Interviewer: The target is an antibiotic biosynthesis monooxygenase from Brevundimonas sp.

Target sequence: MYGLITRLTANPGQREALTELLVGGLAYRPGCLSYIVALDPQTHDGLWVTEVWMDEAAHKASLAMPETKSFTTRGWPMIATMHDTVVTQPVGGLGLD

Starting antibody Fv: VH: EVQLEQSGAELMKPGASVKISCKATGYIVTRRVVEWIKQRPGHSLEWIGEIYPLAWFEYYNEKVKGKVTFTADASSNTAYMQLSSLTSEDSAVYYCARYDDGDVYWGQGTTLTVSS VL: DIELTQSPATLSVTPGDSVSLSCRASQSVSNSLHWYQQKSHESPRLLIKYASTLQSGIPSRFSGSGSGTDFTLSINSVETEDFGVYFCQQRLGRPFTFGGGTKLDIK

Predicted complex (target, then binder):
């Protein structure tokens, strides 16, 4: 499995709209096993996105999908700062067994 | 420690293309946004755009659309900016940069001279 | 695009003077405004982040204030190493534009 953990900050006032685009647009791509968008309770505009993919190839293939291209146009401009992305090797968990 | 090391100065003719490199040390370049900035002699800094290589999210300043392409190579840990159809207006120092929670790490700059 | 107007364009001062540099945005950028110093033939150096937070390693004689559209960089008792050009940058909306700069010269 191939995991991604990303912290980002939305533009002021755009966190809710960005969350909707992430969950509605990117969460249901083939090969994605888990896609969790979480608000950062310590900031007004902070978000965490946690992803688990079958493998890196499935994630790479998702980059060409219409959903991902739509996000590049509509959602990316709502992101003020993309802070960090951590790549992980998920080994399991509730919901991933 | 985070460092960005850029390729050396370039002397090019009008109409050519050039590829400026930005090698990262201390982190994996494809996991962070890389930004590119232009500075003409005696002018302010001009933000050109950015790429998040892991997901190929990118943004180009409208002023450079069609002229500039960003790429990155994970195996060499290097980001690239290609400029095409060079004119004298492209003569500048070009910086790569990484933004990190209000911190920014700058490359040393690459001087591009376009002359006929 | 969000325009940043810096004033004055040039300041001539004697070491020991205190100065204030202005940056005004064409629309609110909240606190998403950062200040840089650039010396001749060098990359810019971050001084102040998020309008008022001093970057680690920057002398305490530098300070920033403001929010929304009006921002100020202050240097209390200018030293000879402070001469150069100062830029503001907003990072609220793409493109992340810079101001035109204020040159700090020796009088």

Every structure and effect on binding here is a model's prediction, not a measurement.

What does H:R32M/L:R91Q do, with H: and L: marking the antibody's heavy and light chains, each numbered sequentially?

Designer: Predicted affinity is higher, so this becomes the baseline. In CDR-H1, H:R32 lies against target H83 and D84 and forms a salt bridge with D84. Methionine keeps no steady contact, but H:R98 takes over the bridge. In CDR-L3, the new glutamine grazes target N11, and neighbouring L:L92 gains packing and a backbone hydrogen bond there. Either swap could be responsible.

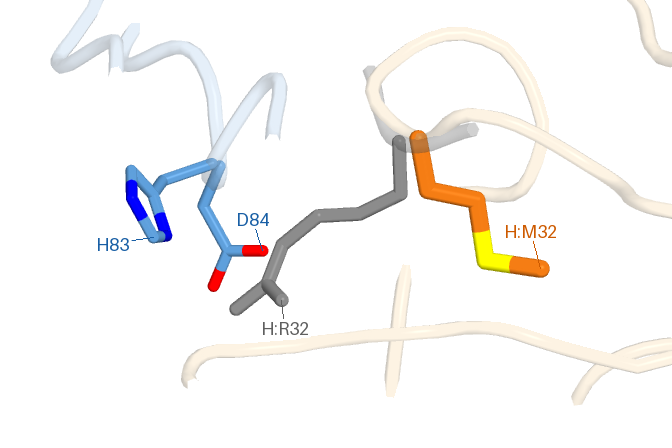
H:R32M beside target H83 and D84, with the old side chain gray, the new one orange and target residues blue. Each close-up shows one of several predicted models, with close polar atoms joined by dashes; the description keeps to bonds found in a majority of the models.

Interviewer: How about H:L54T/L:L92T?

Designer: Computed binding goes down. At H:54 in CDR-H2, threonine keeps the contact with target T85 and adds L4. At L:92, it keeps the backbone hydrogen bond but loses leucine's packing against target N11 and P12. That loss may be the cost of a smaller, more polar side chain, though the swaps aren't separated.

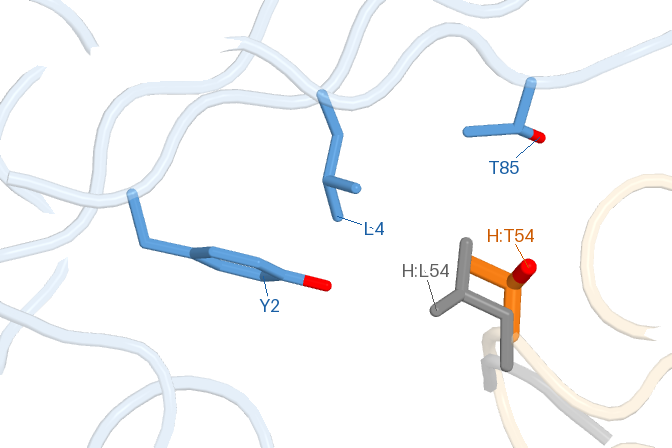
H:L54T with target Y2, L4 and T85.

Interviewer: And H:Y52H, in CDR-H2?

Designer: It is expected to be a weaker binder. Histidine preserves tyrosine's contact with target M82 and its hydrogen bond to T85, but no longer lies against W76. Elsewhere, H:D101 loses its hydrogen bond to target H83, and L:L92 its packing on N11. The larger ring seems necessary to span the target's strand and helix.

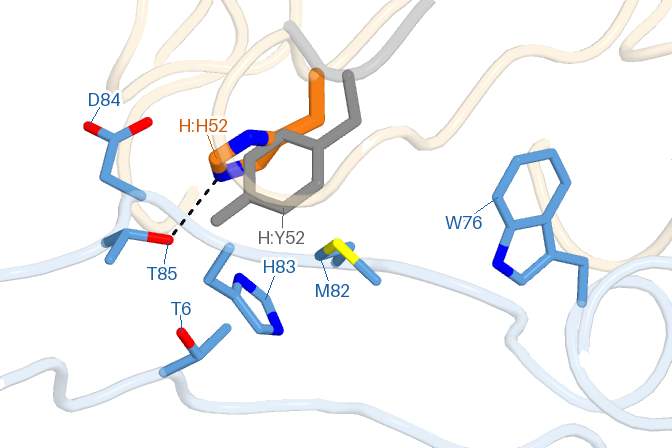
H:Y52H among target T6, W76, M82, H83, D84 and T85.

Interviewer: What happens with L:L92I?

Designer: This variant is more likely to bind, by the model, and is carried forward. Like leucine, isoleucine rests against the target's N11 and P12 loop and hydrogen-bonds to N11 through its backbone. The contacts don't explain the gain, though branching closer to the backbone might steady CDR-L3.

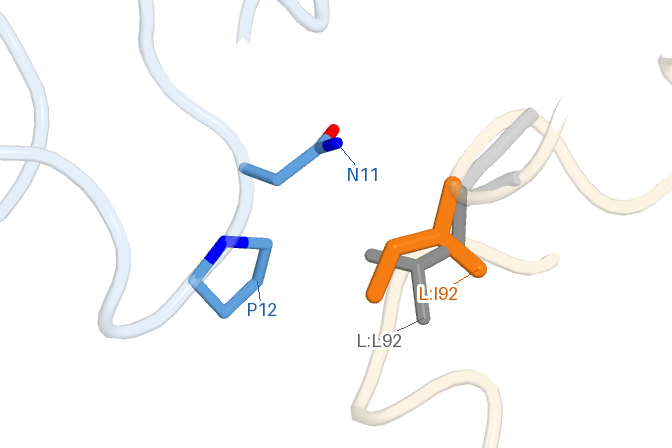
L:L92I next to target N11 and P12.

Interviewer: Where does H:Y52Q/L:Q91W land?

Designer: Predicted affinity is far lower. Glutamine at H:52 keeps target M82 but gives up both W76 and the hydrogen bond to T85. Tryptophan at L:91 gains a hydrogen bond to the backbone of target A80, while H:V33 loses W76, H:R31 loses V87 and H:D101 loses its bond to T9. The histidine result makes removing tyrosine a plausible cause, but tryptophan may contribute.

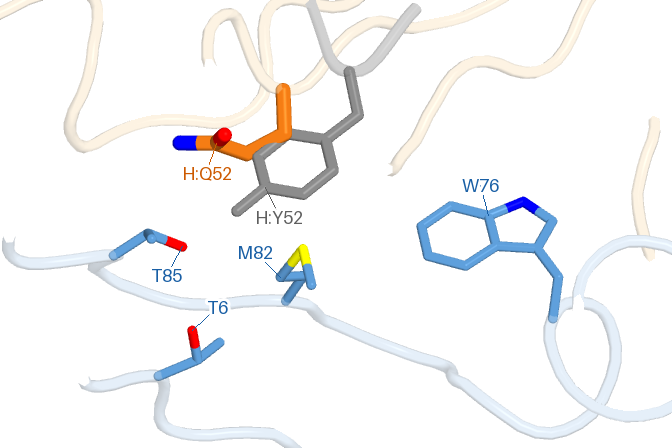
H:Y52Q with target T6, W76, M82 and T85.

Interviewer: What does the model make of H:L54I/H:R98H?

Designer: Computed binding is about the same, so the baseline stays. Isoleucine sits against target T85 as leucine does. In CDR-H3, histidine replaces the salt bridge to target D84 with a hydrogen bond, and H:R31 adds packing against T85. This suggests that D84 can accept a hydrogen-bonding partner in place of a full positive charge.

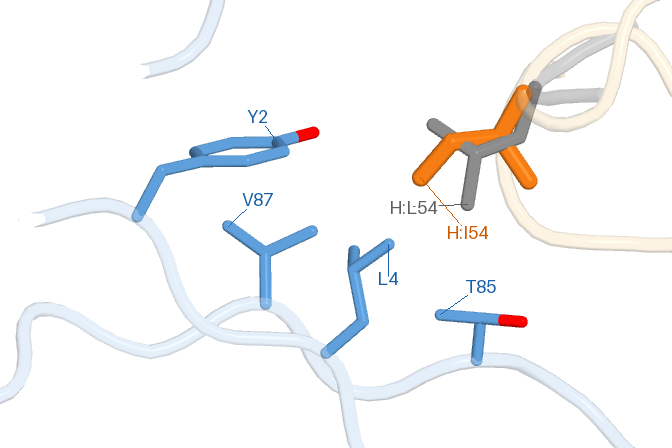
H:L54I near target Y2, L4, T85 and V87.

Interviewer: Take H:Y27N/L:R94V.

Designer: That is much less likely to bind, by the model, which cannot place the antibody with confidence. In the baseline, H:Y27 in CDR-H1 leans on target D84. L:R94 in CDR-L3 lies against target W76 and hydrogen-bonds to the backbones of W76 and I79. Valine's side chain has neither the reach nor the donors for that, but the new contacts are unknown, and either swap could matter.

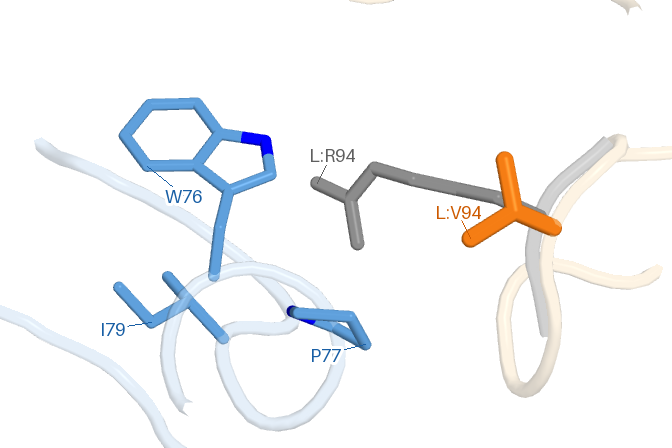
L:R94V, laid onto the baseline's pose, with target W76, P77 and I79.

Interviewer: What about H:Y27R/H:E50W?

Designer: Predicted affinity drops. Arginine at H:27 turns packing against target D84 into a salt bridge. At H:50 in CDR-H2, tryptophan trades glutamate's hydrogen bond to target W76 for packing, while H:V33 and H:Y52 both lose touch with W76. The bulky ring may crowd them out. New CDR-H3 contacts with target M82 and T9 apparently don't compensate.

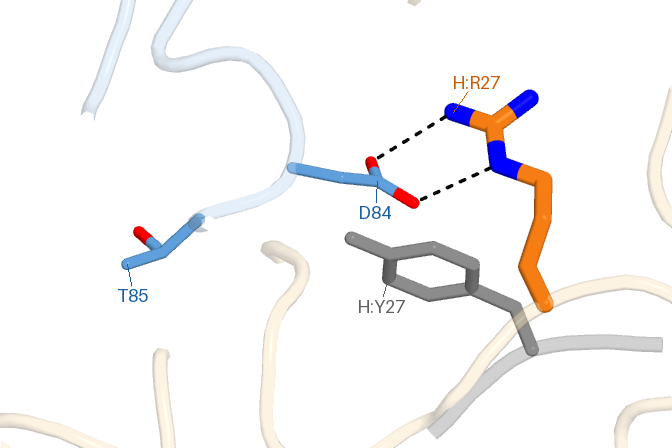
H:Y27R beside target D84 and T85.

Interviewer: How does H:F57I/L:R94S fare?

Designer: It is expected to be a much weaker binder, and no reliable pose emerges. The baseline's H:F57, in CDR-H2, covers the target's helical T72 and W76, so both swaps alter residues flanking W76. Serine is too short to mimic arginine. Both variants lacking L:R94 lose a dependable pose, which implicates it, although each includes another swap.

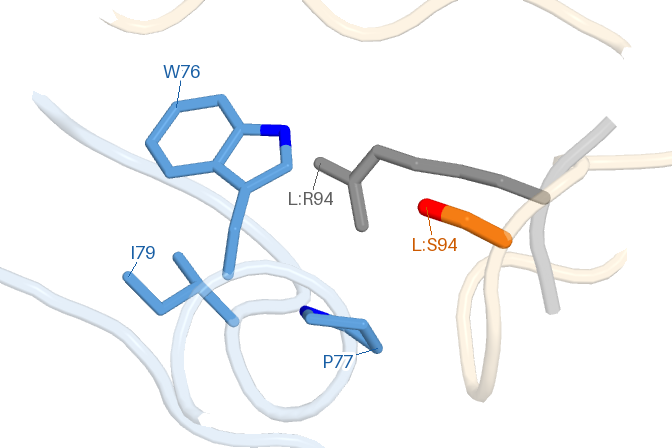
L:R94S with target W76, P77 and I79.

Interviewer: And H:Y27F/L:Y50I?

Designer: Computed binding falls. Without the hydroxyl, H:27 only brushes target D84. In CDR-L2, isoleucine loses tyrosine's faint contact with target T81. H:D101 also drops its hydrogen bonds to target T9 and H83. These tyrosines may help position the other loops, but their separate effects are unknown.

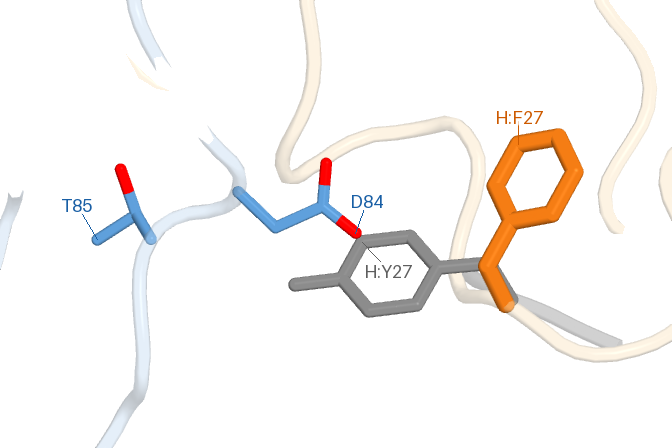
H:Y27F near target D84 and T85.

Interviewer: What comes of H:Y99K, in CDR-H3?

Designer: The model finds it less likely to bind. Tyrosine only skims target T81, and lysine makes no lasting contact. H:R31 gains packing against target T85, but H:D101 loses its bond to H83 and L:I92 slips off P12. The effect looks indirect, perhaps because a flexible, charged side chain supports the loop less well.

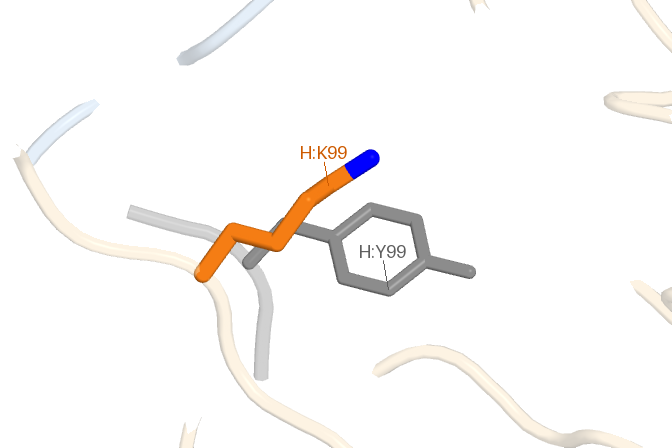
H:Y99K, with no target residue close enough to be drawn.

Interviewer: What does H:R31K do in CDR-H1?

Designer: Predicted affinity is lower. Lysine still lies against target V87, but the backbone-to-backbone hydrogen bond with T85 disappears. Positive charge alone isn't enough: arginine's longer, flat-ended side chain may hold the loop in line with the target's main chain.

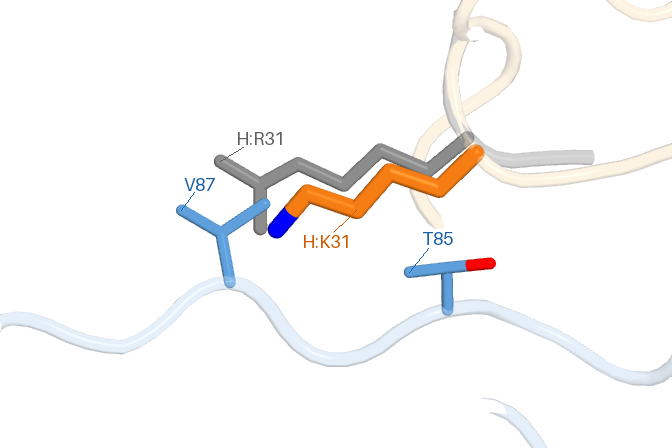
H:R31K with target T85 and V87.

Interviewer: And H:V33A, in the same loop?

Designer: Computed binding goes down sharply. Valine nestles against target W76 and M82, while alanine holds neither. H:M32 picks up target H83 and D84, but H:Y27 leaves D84 and H:D101 loses its bonds to T9 and H83. Trimming the side chain probably opens a gap in the hydrophobic centre and shifts the surrounding loops.

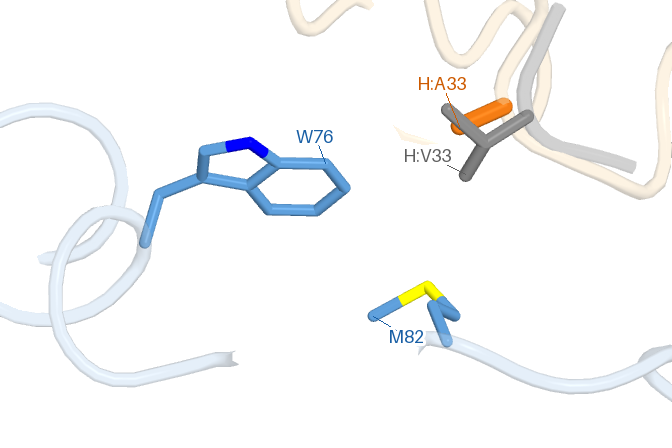
H:V33A facing target W76 and M82.

Interviewer: How does H:Y99L compare?

Designer: Predicted affinity is essentially unchanged, and the swap isn't kept. Like lysine, leucine loses the glancing contact with target T81. H:D101 loses its hold on target T9 and H83, while H:D100 moves against H83. Those H:D101 bonds therefore seem dispensable here, and position H:99 appears to tolerate a hydrophobic residue better than a positive one.

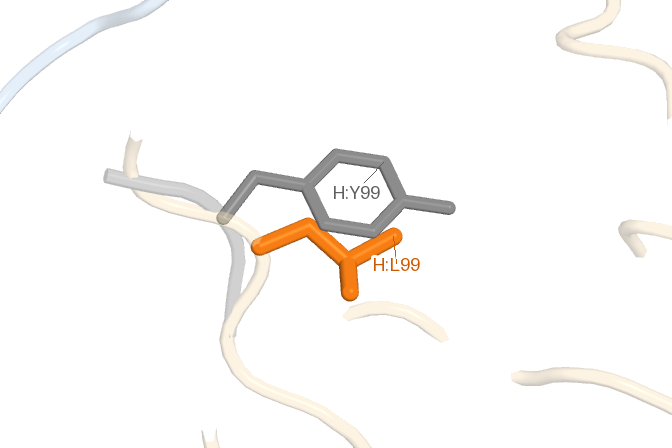
H:Y99L, with no target residue near enough to show.

Interviewer: What about H:M32Y/H:W56I?

Designer: A weaker binder is expected. Where methionine grazes target D84, tyrosine presses against both H83 and D84. However, H:Y27's packing and H:R98's salt bridge to D84 vanish, as does H:R31's backbone bond to T85. In CDR-H2, isoleucine keeps tryptophan's contact with target L63. Crowding by the tyrosine is a reasonable guess, though it isn't tested alone.

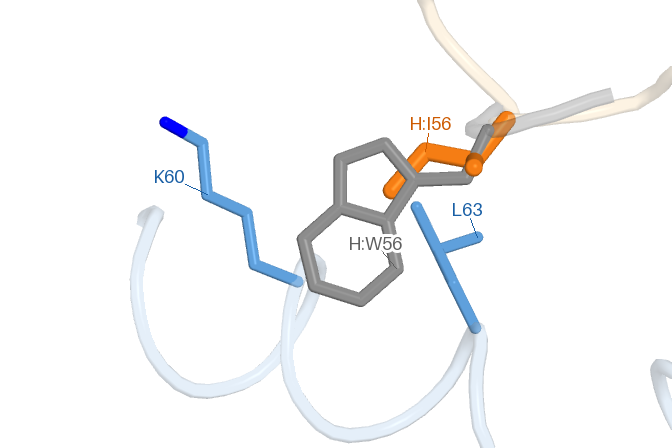
H:W56I with target K60 and L63.

Interviewer: And H:R31K/H:W56N?

Designer: By the model, binding is less likely. Lysine again keeps target V87 and loses the backbone bond to T85, while asparagine still touches target L63. H:R31K lowers predicted affinity by itself, so this says little about asparagine beyond its not making up the loss.

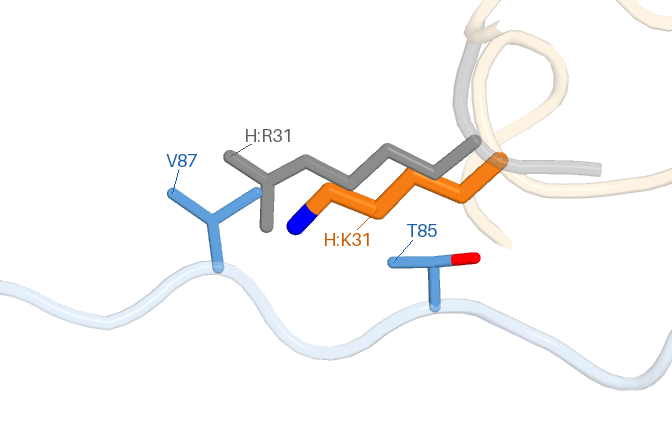
H:R31K alongside target T85 and V87.

Interviewer: What happens with H:W56E?

Designer: Computed binding goes up, and this becomes the baseline. Glutamate keeps the contact with target L63 and adds a salt bridge to K60 on the same helix, while H:R31 gains packing against T85. Every residue tried at H:56 touches L63, but only glutamate pairs with the lysine, so complementary charge probably explains the gain.

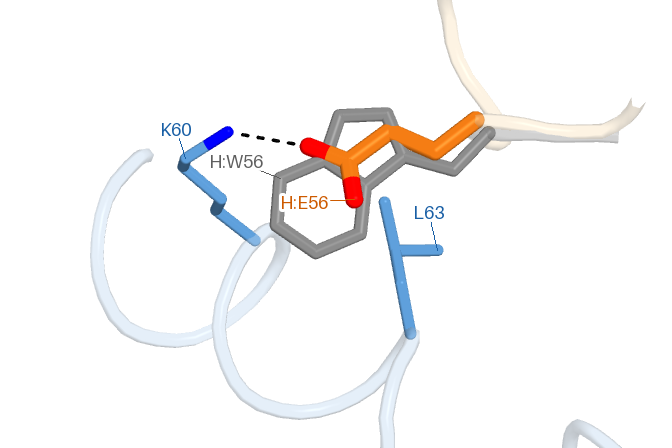
H:W56E beside target K60 and L63.

Interviewer: Which design is best overall?

Designer: The one carrying H:R32M/H:W56E/L:R91Q/L:L92I. It is expected to be a much stronger binder than the starting antibody, and its modelled interface is confident.

Final sequence: VH: EVQLEQSGAELMKPGASVKISCKATGYIVTRMVVEWIKQRPGHSLEWIGEIYPLAEFEYYNEKVKGKVTFTADASSNTAYMQLSSLTSEDSAVYYCARYDDGDVYWGQGTTLTVSS VL: DIELTQSPATLSVTPGDSVSLSCRASQSVSNSLHWYQQKSHESPRLLIKYASTLQSGIPSRFSGSGSGTDFTLSINSVETEDFGVYFCQQQIGRPFTFGGGTKLDIK

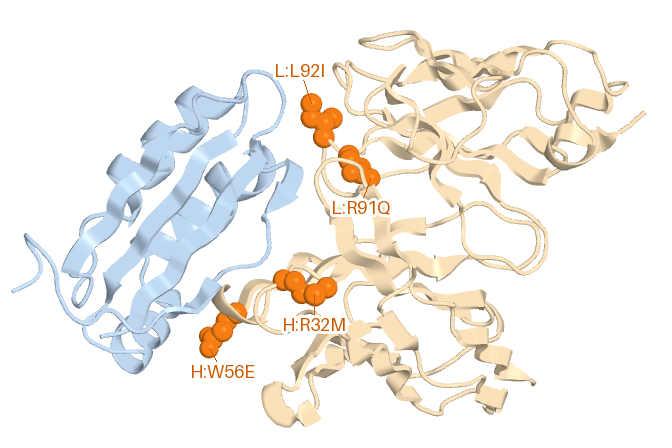
The final complex, with the target pale blue, the binder pale orange and side chains that differ from the start as orange spheres.

Interviewer: So what does this target want from a binder?

Designer: The predictions favor close hydrophobic packing on target W76 and M82, supplied by valine at H:33 and tyrosine at H:52. Around W76, they support keeping the hydrogen-bonding H:E50, the aromatic H:F57 and the long backbone-binding L:R94, though those are only changed in pairs.

At the edges, they favor arginine at H:31 along target T85 and V87, an acid at H:56 facing K60, and isoleucine at L:92 against the N11 loop. Target D84 suits a polar partner at H:98, with H:Y27 alongside. In the final model, H:D100 and H:D101 hydrogen-bond to target H83, and H:D101 also bonds to T9 and T81 and forms a salt bridge with R7.

The predictions argue against shrinking H:33 or H:52, putting lysine at H:31 or H:99, and, less certainly, shortening L:94 or adding bulky rings at H:32 or H:50. A new contact may be worth little when it displaces those its neighbours already make.